The target is ribosome-recycling factor from the Patescibacteria group.

Target sequence: MNVVKNNQVVFDKAIDFLKQDISSLRTGRATPALVEDIVVEAYGGKQPLKAVASISVADAKTINVDPWDKGLSQAVESAIRNSDLGINPVNDGKLIRLPLPELNAERRQELIKVLHKKLEHARITLRKIREDVRTEIDKLEKAKEISEDEKFNEQDELEKLVKEYNDQVKEIGEEKEKEITTI

Starting minibinder sequence: SEYEETEEILELMDEIAKKLEEVEEENPEEAHLLSILYEFVQSFFLLRREDTPENREEFKELYKKASTPEFEKYKDVIEEIMEKVKKRKNQ

Computed backbone of the complex, before any changes:
Amino acid sequence: MNVVKNNQVVFDKAIDFLKQDISSLRTGRATPALVEDIVVEAYGGKQPLKAVASISVADAKTINVDPWDKGLSQAVESAIRNSDLGINPVNDGKLIRLPLPELNAERRQELIKVLHKKLEHARITLRKIREDVRTEIDKLEKAKEISEDEKFNEQDELEKLVKEYNDQVKEIGEEKEKEITTI
Amino acid sequence: SEYEETEEILELMDEIAKKLEEVEEENPEEAHLLSILYEFVQSFFLLRREDTPENREEFKELYKKASTPEFEKYKDVIEEIMEKVKKRKNQ
């Protein structure tokens, strides 16, 4: 039995969440991906924008959002306005237009700050998972379900795995920062 | 014993991680220093388990970062790790 290996899926989920969480940070051109995962309060629950609206690109700096249910227009506007993207939606009566702000040096620094906050949250999550796994390893050794030598090996494997996932967070962050700063 | 030294190193990492969580939102600058300190101690743990050129380079780079004046308040941690390095070389 390998306690560290059995917990690898929890580390994978933390990385997947980070990738999804930063996917909305703007990198210079209008694409549906910028807004499609914005959470909208709809029908008593939480839905991604793509599940409640048609999203299209009007031009390089403008995204069009057409809610399937026009009664959701206010909820969609509020969700977008309250997002970290700096977008102020404009409802022209037919659809909701999302004019993207120009990416100048000041705006790029703001996005980089948001990125770094999200990266640090991911590192905190990885450290919390590590603590949970350490507790599990200690519990099994105290209960004599694994030997002291097995505990020693599991501790070693855990630290290797944590470092690998911390390196992934670093690589993900560097790639996204490069996207934000290009042009 | 080897098991006792392992527990000491891991407990030190746990202490750094707890301090990091306490200061992270209120003092991002200190959190940054503690994050580097955490990685430094972890790099020693990994180097003592497997002595590869990659692990030696990682430890050296983190020691260099942790040796800057910013880390004066954490010098006891750094000295503790370097004392452990010294003991292992004398064996």

All structures here are computed, so every effect on binding is a prediction and none is a measurement.

## Candidate 1: position 21

With valine in place of the binder's Glu21, predicted affinity falls. Glu21, on the first helix, sits near the target's like-charged Glu131, whereas valine rests against target Lys128. Removing a repulsion looks helpful, so the contacts leave the loss unexplained, though valine's modest helix propensity may contribute. The starting design remains the incumbent.

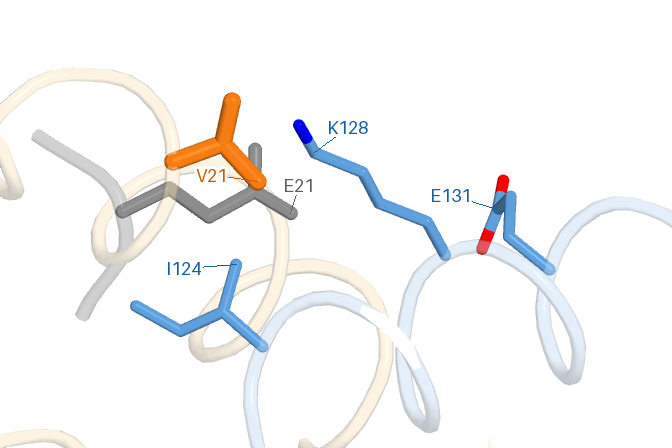
Valine in place of Glu21 near target Ile124, Lys128 and Glu131, with the old side chain gray, the new one orange and target residues blue. These views use one predicted model apiece and draw its polar contacts as dashes; the description keeps to bonds found in a majority of the models.

## Candidate 2: position 49

Phenylalanine in place of Arg49 is predicted to impair binding severely. From the binder's second helix, arginine lies against the target's Phe152 and forms a salt bridge with its Asp156. The candidate yields no reliable pose, but a ring cannot supply that charge pairing, which is a plausible cause. Arg49 stays.

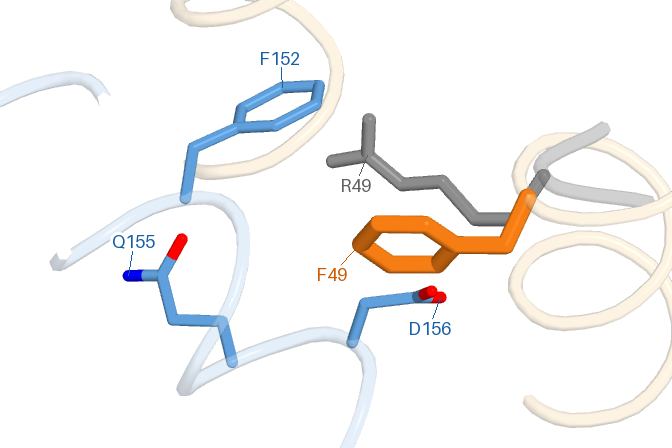
Phenylalanine in place of Arg49, overlaid on the earlier pose beside target Phe152 and Asp156.

## Candidate 3: position 10

Histidine in place of Leu10 scores far below the incumbent. This first-helix leucine nestles among the target's Arg134, Gln155 and Glu159, and the histidine variant cannot be placed with confidence. Although those neighbors have polar tips, their stems are hydrocarbon and may prefer a nonpolar partner. The replacement is dropped.

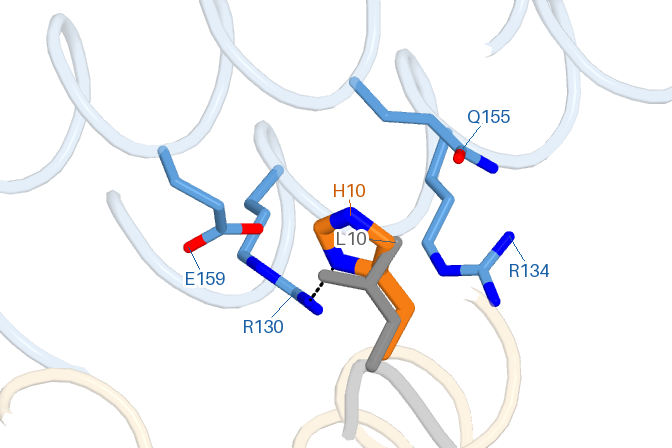
Histidine in place of Leu10 among target Arg134, Gln155 and Glu159.

## Candidate 4: position 38

Tryptophan in place of Tyr38 is expected to enhance affinity. The tyrosine, on the second helix, hydrogen-bonds to the target's Arg130. Tryptophan gives up that bond and lies against both Arg127 and Arg130, where its broad ring probably suits the long, flat-tipped side chains. Binder Gln42 also gains a hydrogen bond to the backbone of target Glu159. This candidate becomes the incumbent.

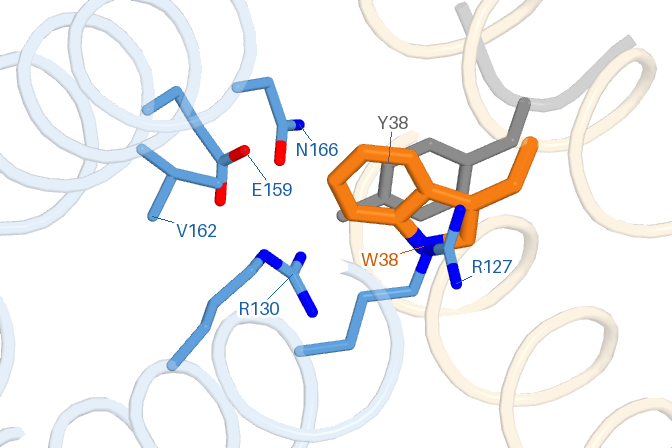
Tryptophan in place of Tyr38 with target Arg127, Arg130 and Val162.

## Candidate 5: position 24

Phenylalanine in place of Glu24 is predicted to improve binding. Near the end of the first helix, glutamate touches only the target's Ile124, while the ring reaches Lys117, Glu120 and His121 as well. Covering this patch with an uncharged surface is the likely benefit. The binder's Glu21 and Glu25 also gain salt bridges to target Lys128 and Lys117, respectively. Phe24 is carried forward alongside Trp38.

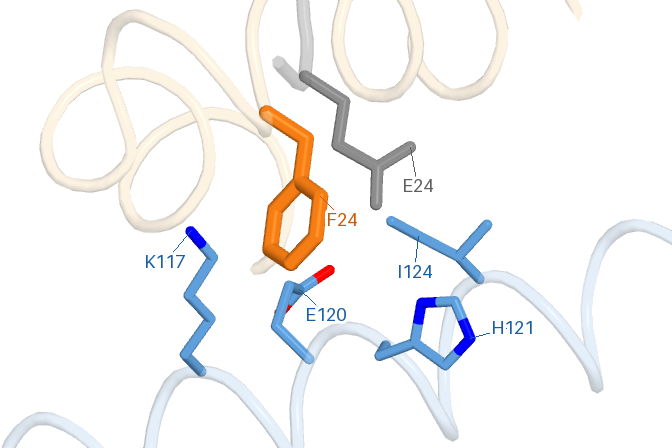
Phenylalanine in place of Glu24 with target Lys117, Glu120, His121 and Ile124.

## Candidate 6: positions 3, 17 and 82

This candidate has arginine in place of Tyr3, asparagine in place of Ala17 and arginine in place of Met82, and the predicted effect is negative. On the first helix, Arg3 turns a hydrogen bond with target Asp149 into a salt bridge. Ala17 only grazes target Arg127 and Glu131, whereas asparagine leans on the former and hydrogen-bonds to the latter. Position 82, on the fourth helix, has no lasting target contact in either form.

Binder Glu2 loses touch with target Phe152, and binder Arg49 loses a hydrogen bond to that residue's backbone. No single replacement can be blamed, and none is kept.

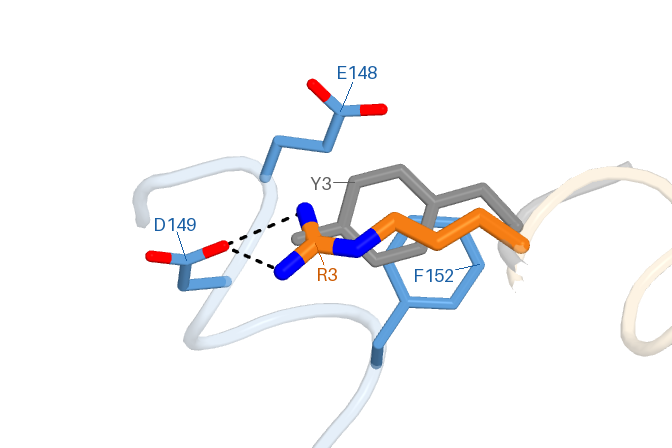
Arginine in place of Tyr3 near target Glu148, Asp149 and Phe152.

## Candidate 7: position 3

Arginine in place of Tyr3, on its own, leaves predicted affinity about level. Tyrosine touches the target's Glu148 and Phe152 and hydrogen-bonds to Asp149; arginine keeps the Phe152 contact and pairs with both acids. Exposed salt bridges often gain little over contact with water, which may apply here. The previous loss therefore probably involves Asn17, Arg82 or the combination. The incumbent stands.

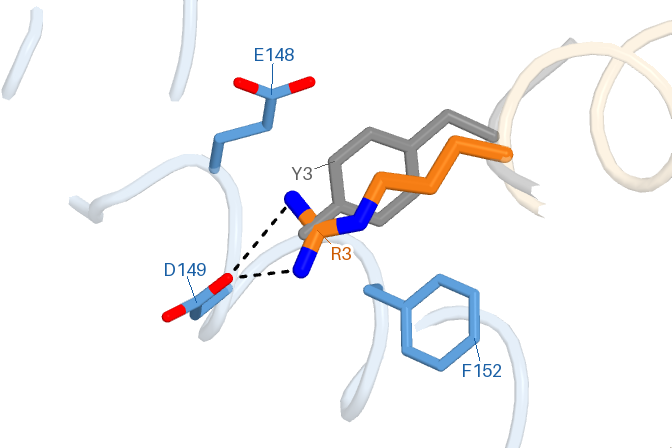
Arginine alone in place of Tyr3, with target Glu148, Asp149 and Phe152.

## Candidate 8: positions 17, 42 and 45

Predicted affinity falls sharply with asparagine in place of Ala17, leucine in place of Gln42 and tyrosine in place of Phe45. On the second helix, Gln42 hydrogen-bonds to both the side chain and backbone of target Glu159. Leucine touches target Glu159 and Lys163 but can make neither bond. Tyr45 converts phenylalanine's contact with target Asp156 into a hydrogen bond, Asn17 meets target Arg127, and binder Arg49 parts from target Phe152. The lost glutamine bonds are a reasonable suspect, though not an isolated one. All three are discarded.

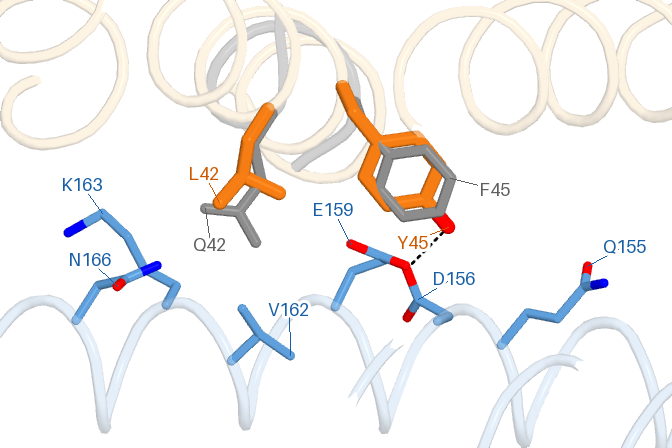
Leucine in place of Gln42 and tyrosine in place of Phe45, near target Asp156, Glu159 and Lys163.

## Candidate 9: positions 17, 21 and 58

Together, valine in place of Ala17, aspartate in place of Glu21 and lysine in place of Glu58 are expected to reduce affinity greatly. No dependable pose emerges, so only the old contacts offer clues. Glu21 bridges to target Lys128, which the shorter aspartate may struggle to reach. Glu58, on the third helix, pairs with target Lys163, which would repel a lysine. Valine and aspartate also favor helices less than the residues they replace. The causes cannot be separated, and the incumbent holds.

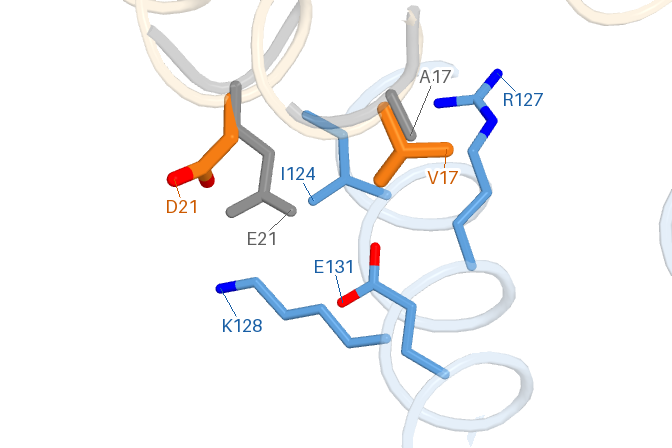
Aspartate in place of Glu21 and valine in place of Ala17, overlaid on the earlier pose near target Arg127, Lys128 and Glu131.

## Candidate 10: positions 3, 10 and 20

With glutamate in place of Tyr3, phenylalanine in place of Leu10 and alanine in place of Leu20, the candidate scores above the incumbent. Phe10 keeps leucine's target partners, Arg134, Gln155 and Glu159, and offers them a larger nonpolar face. Glu3 gives up tyrosine's contacts and sits near the like-charged target Glu148. Ala20 only brushes the target, where leucine pressed against Glu120 and Ile124.

Meanwhile, the start of the binder's second helix engages: Pro28 meets target Lys117, and Ala31 and His32 meet target Glu120. The smaller residue 20 may let that end settle closer, but credit belongs to the set. All three replacements enter the new incumbent.

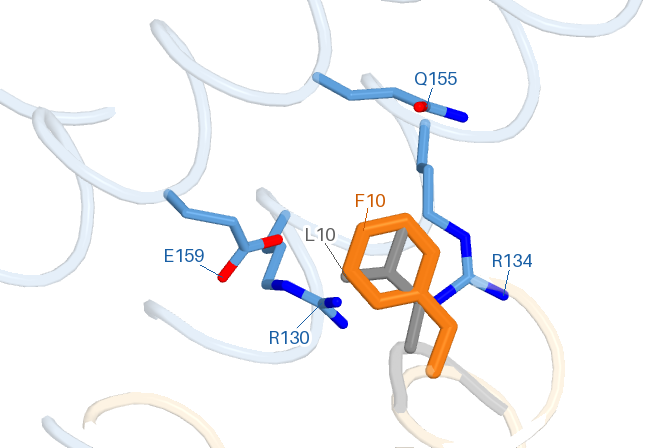
Phenylalanine in place of Leu10 among target Arg134, Gln155 and Glu159.

## Candidate 11: position 31

Valine in place of Ala31 makes no clear difference to predicted binding. Either side chain touches the target's Glu120 from the second helix, while binder Pro28 slips away from target Lys117 in the variant. A little extra bulk seems tolerated without finding a new partner, and alanine is retained.

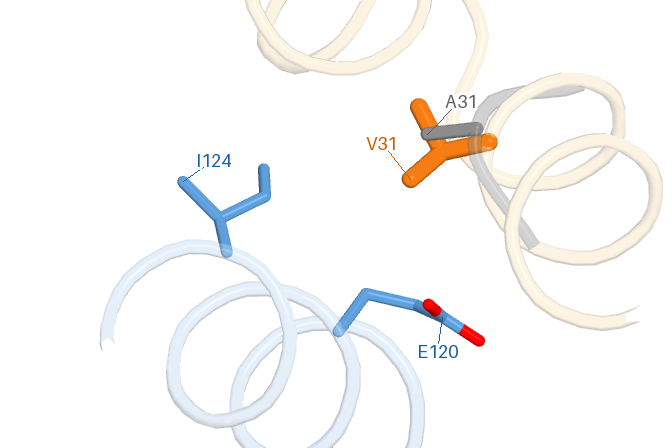
Valine in place of Ala31 near target Glu120 and Ile124.

## Candidate 12: positions 46, 49 and 65

The predicted effect is strongly negative for arginine in place of Leu46, leucine in place of Arg49 and glutamate in place of Lys65. Leu46, on the second helix, rests on the target's Glu159, Lys160 and Lys163, and Arg49 pairs with its Asp156. The binder shifts, and none of the new residues holds a stable contact, even though third-helix Glu65 removes a like-charge pairing with target Lys170. Placing arginine beside two lysines and losing the salt bridge could both contribute. The set is rejected.

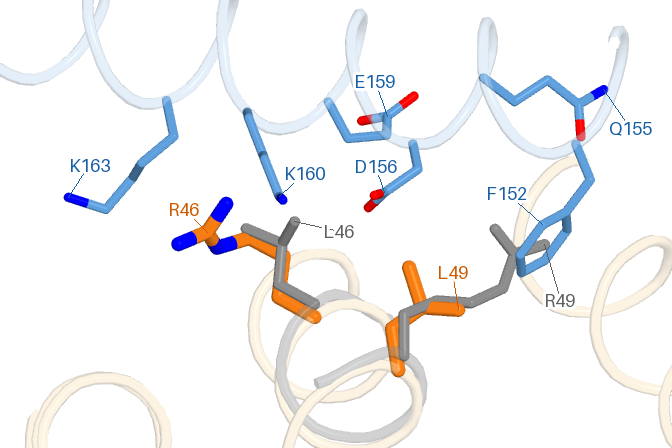
Arginine in place of Leu46 and leucine in place of Arg49, near target Asp156, Glu159, Lys160 and Lys163.

## Candidate 13: position 24

Histidine in place of Phe24 scores about even with the incumbent. It covers the same target residues, Lys117, Glu120, His121 and Ile124, and adds hydrogen bonds to the backbone of Lys117 and His121. A flat ring seems to matter more here than strict hydrophobicity. Phe24 remains.

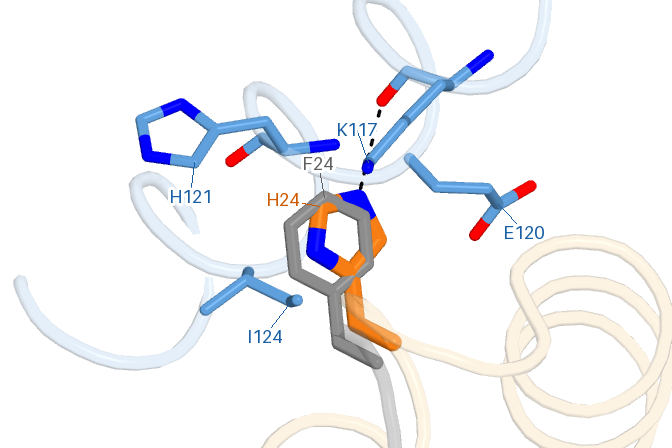
Histidine in place of Phe24 with target Lys117, Glu120, His121 and Ile124.

## Candidate 14: position 32

Predicted affinity holds steady with glutamine in place of His32. The second-helix histidine lies against the target's Glu120 and hydrogen-bonds to it, whereas glutamine hardly reaches it. That bond apparently contributes little, and the incumbent is unchanged.

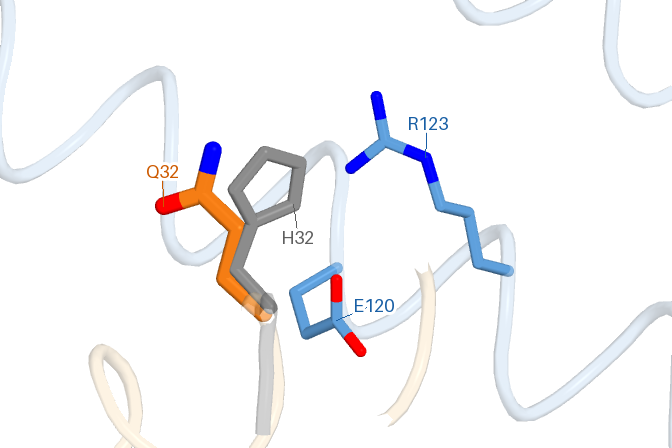
Glutamine in place of His32 near target Glu120 and Arg123.

## Candidate 15: position 28

Arginine in place of Pro28 has an essentially neutral predicted effect. Both residues touch the target's Lys117 from the start of the second helix, but arginine brings a like charge. Two flexible side chains can probably keep their tips apart, limiting the cost. Proline stays.

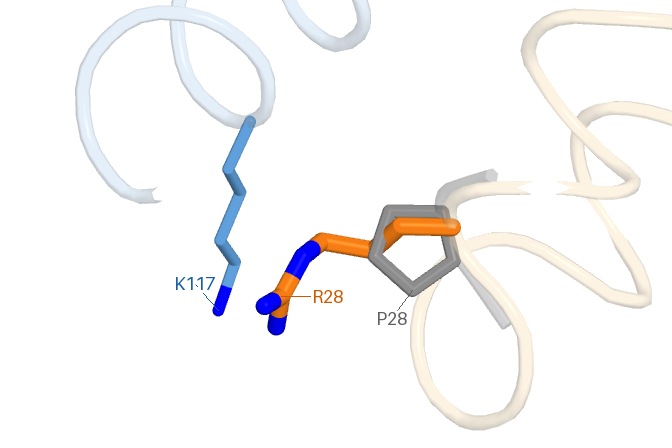
Arginine in place of Pro28 beside target Lys117.

## Candidate 16: position 17

Glutamate in place of Ala17 is expected to leave affinity much the same. Where alanine makes only glancing contact, glutamate forms a salt bridge with the target's Arg127. However, binder Glu21 loses its bridge to target Lys128, so one pairing may simply offset the other. The replacement is not adopted.

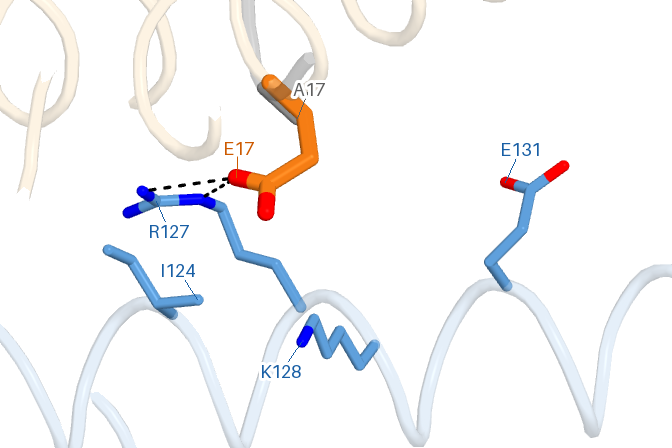
Glutamate in place of Ala17 near target Arg127, Lys128 and Glu131.

## Candidate 17: position 31

Phenylalanine in place of Ala31 is predicted to impair binding. The ring adds target Ile124 to alanine's contact with Glu120, but the binder's Glu21, Pro28 and His32 each lose an interaction. Since valine is tolerated, the larger ring probably crowds this end of the interface. Ala31 is kept.

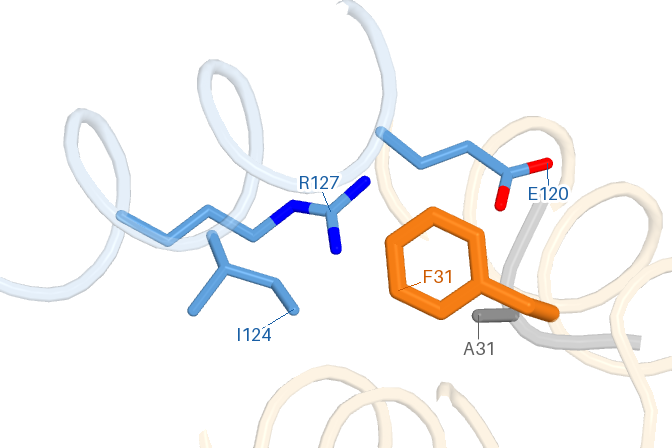
Phenylalanine in place of Ala31 near target Glu120, Ile124 and Arg127.

## Candidate 18: positions 32, 39 and 42

A candidate with arginine in place of His32, tyrosine in place of Glu39 and tyrosine in place of Gln42 scores far below the incumbent. Its placement on the target is uncertain. Of these second-helix residues, His32 has already proved replaceable by glutamine, and Glu39 only skims target Asn166. Losing Gln42's hydrogen bonds to target Glu159 is again a plausible cause, though added bulk or charge could also matter. None is carried forward.

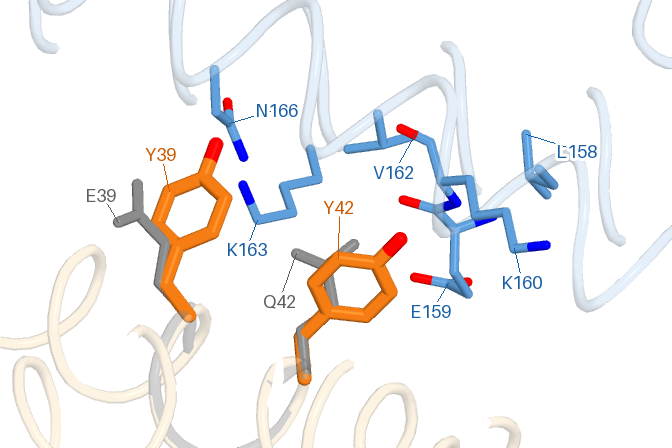
Tyrosines in place of Gln42 and Glu39, overlaid on the earlier pose near target Glu159, Val162 and Asn166.

## The resulting design

Candidate 10 is the best overall, with Glu3, Phe10, Ala20, Phe24 and Trp38. It scores far above the starting design, and its interface is modeled with confidence.

Final sequence: SEEEETEEIFELMDEIAKKAEEVFEENPEEAHLLSILWEFVQSFFLLRREDTPENREEFKELYKKASTPEFEKYKDVIEEIMEKVKKRKNQ

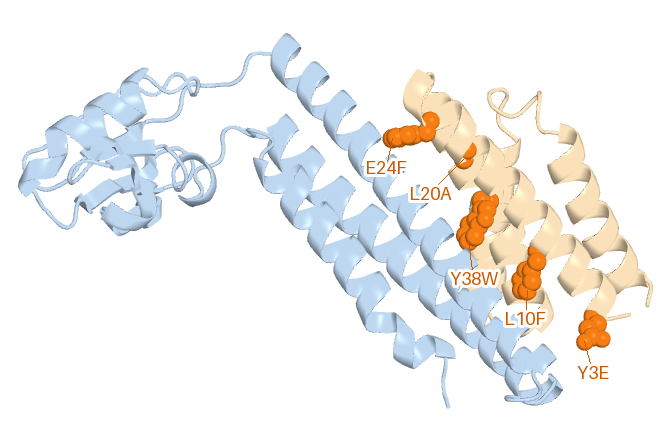
The final complex, with the target pale blue, the binder pale orange and side chains that differ from the start as orange spheres.

## What the predictions favor

The target presents a highly charged helical surface, yet the predictions favor covering parts of it with rings. Binder position 38 suits tryptophan against target Arg127 and Arg130. Position 24 takes phenylalanine or histidine over the patch from target Lys117 to Ile124. Position 10 favors a nonpolar side chain, leucine or phenylalanine, among target Arg134, Gln155 and Glu159.

Around these, the models support keeping binder Arg49 paired with target Asp156, and glutamate at position 21 near target Lys128. Binder Gln42, bonded to target Glu159, and Leu46 beside it also look worth preserving, although they change only in combinations. Binder Asp14 bridges to target Arg130 and Arg134 but is never varied.

Avoid histidine at binder position 10, valine at 21, phenylalanine at 49 and a bulky ring at 31. Positions 3, 28 and 32 tolerate some variation, and extra salt bridges from positions 3 or 17 bring no predicted gain by themselves.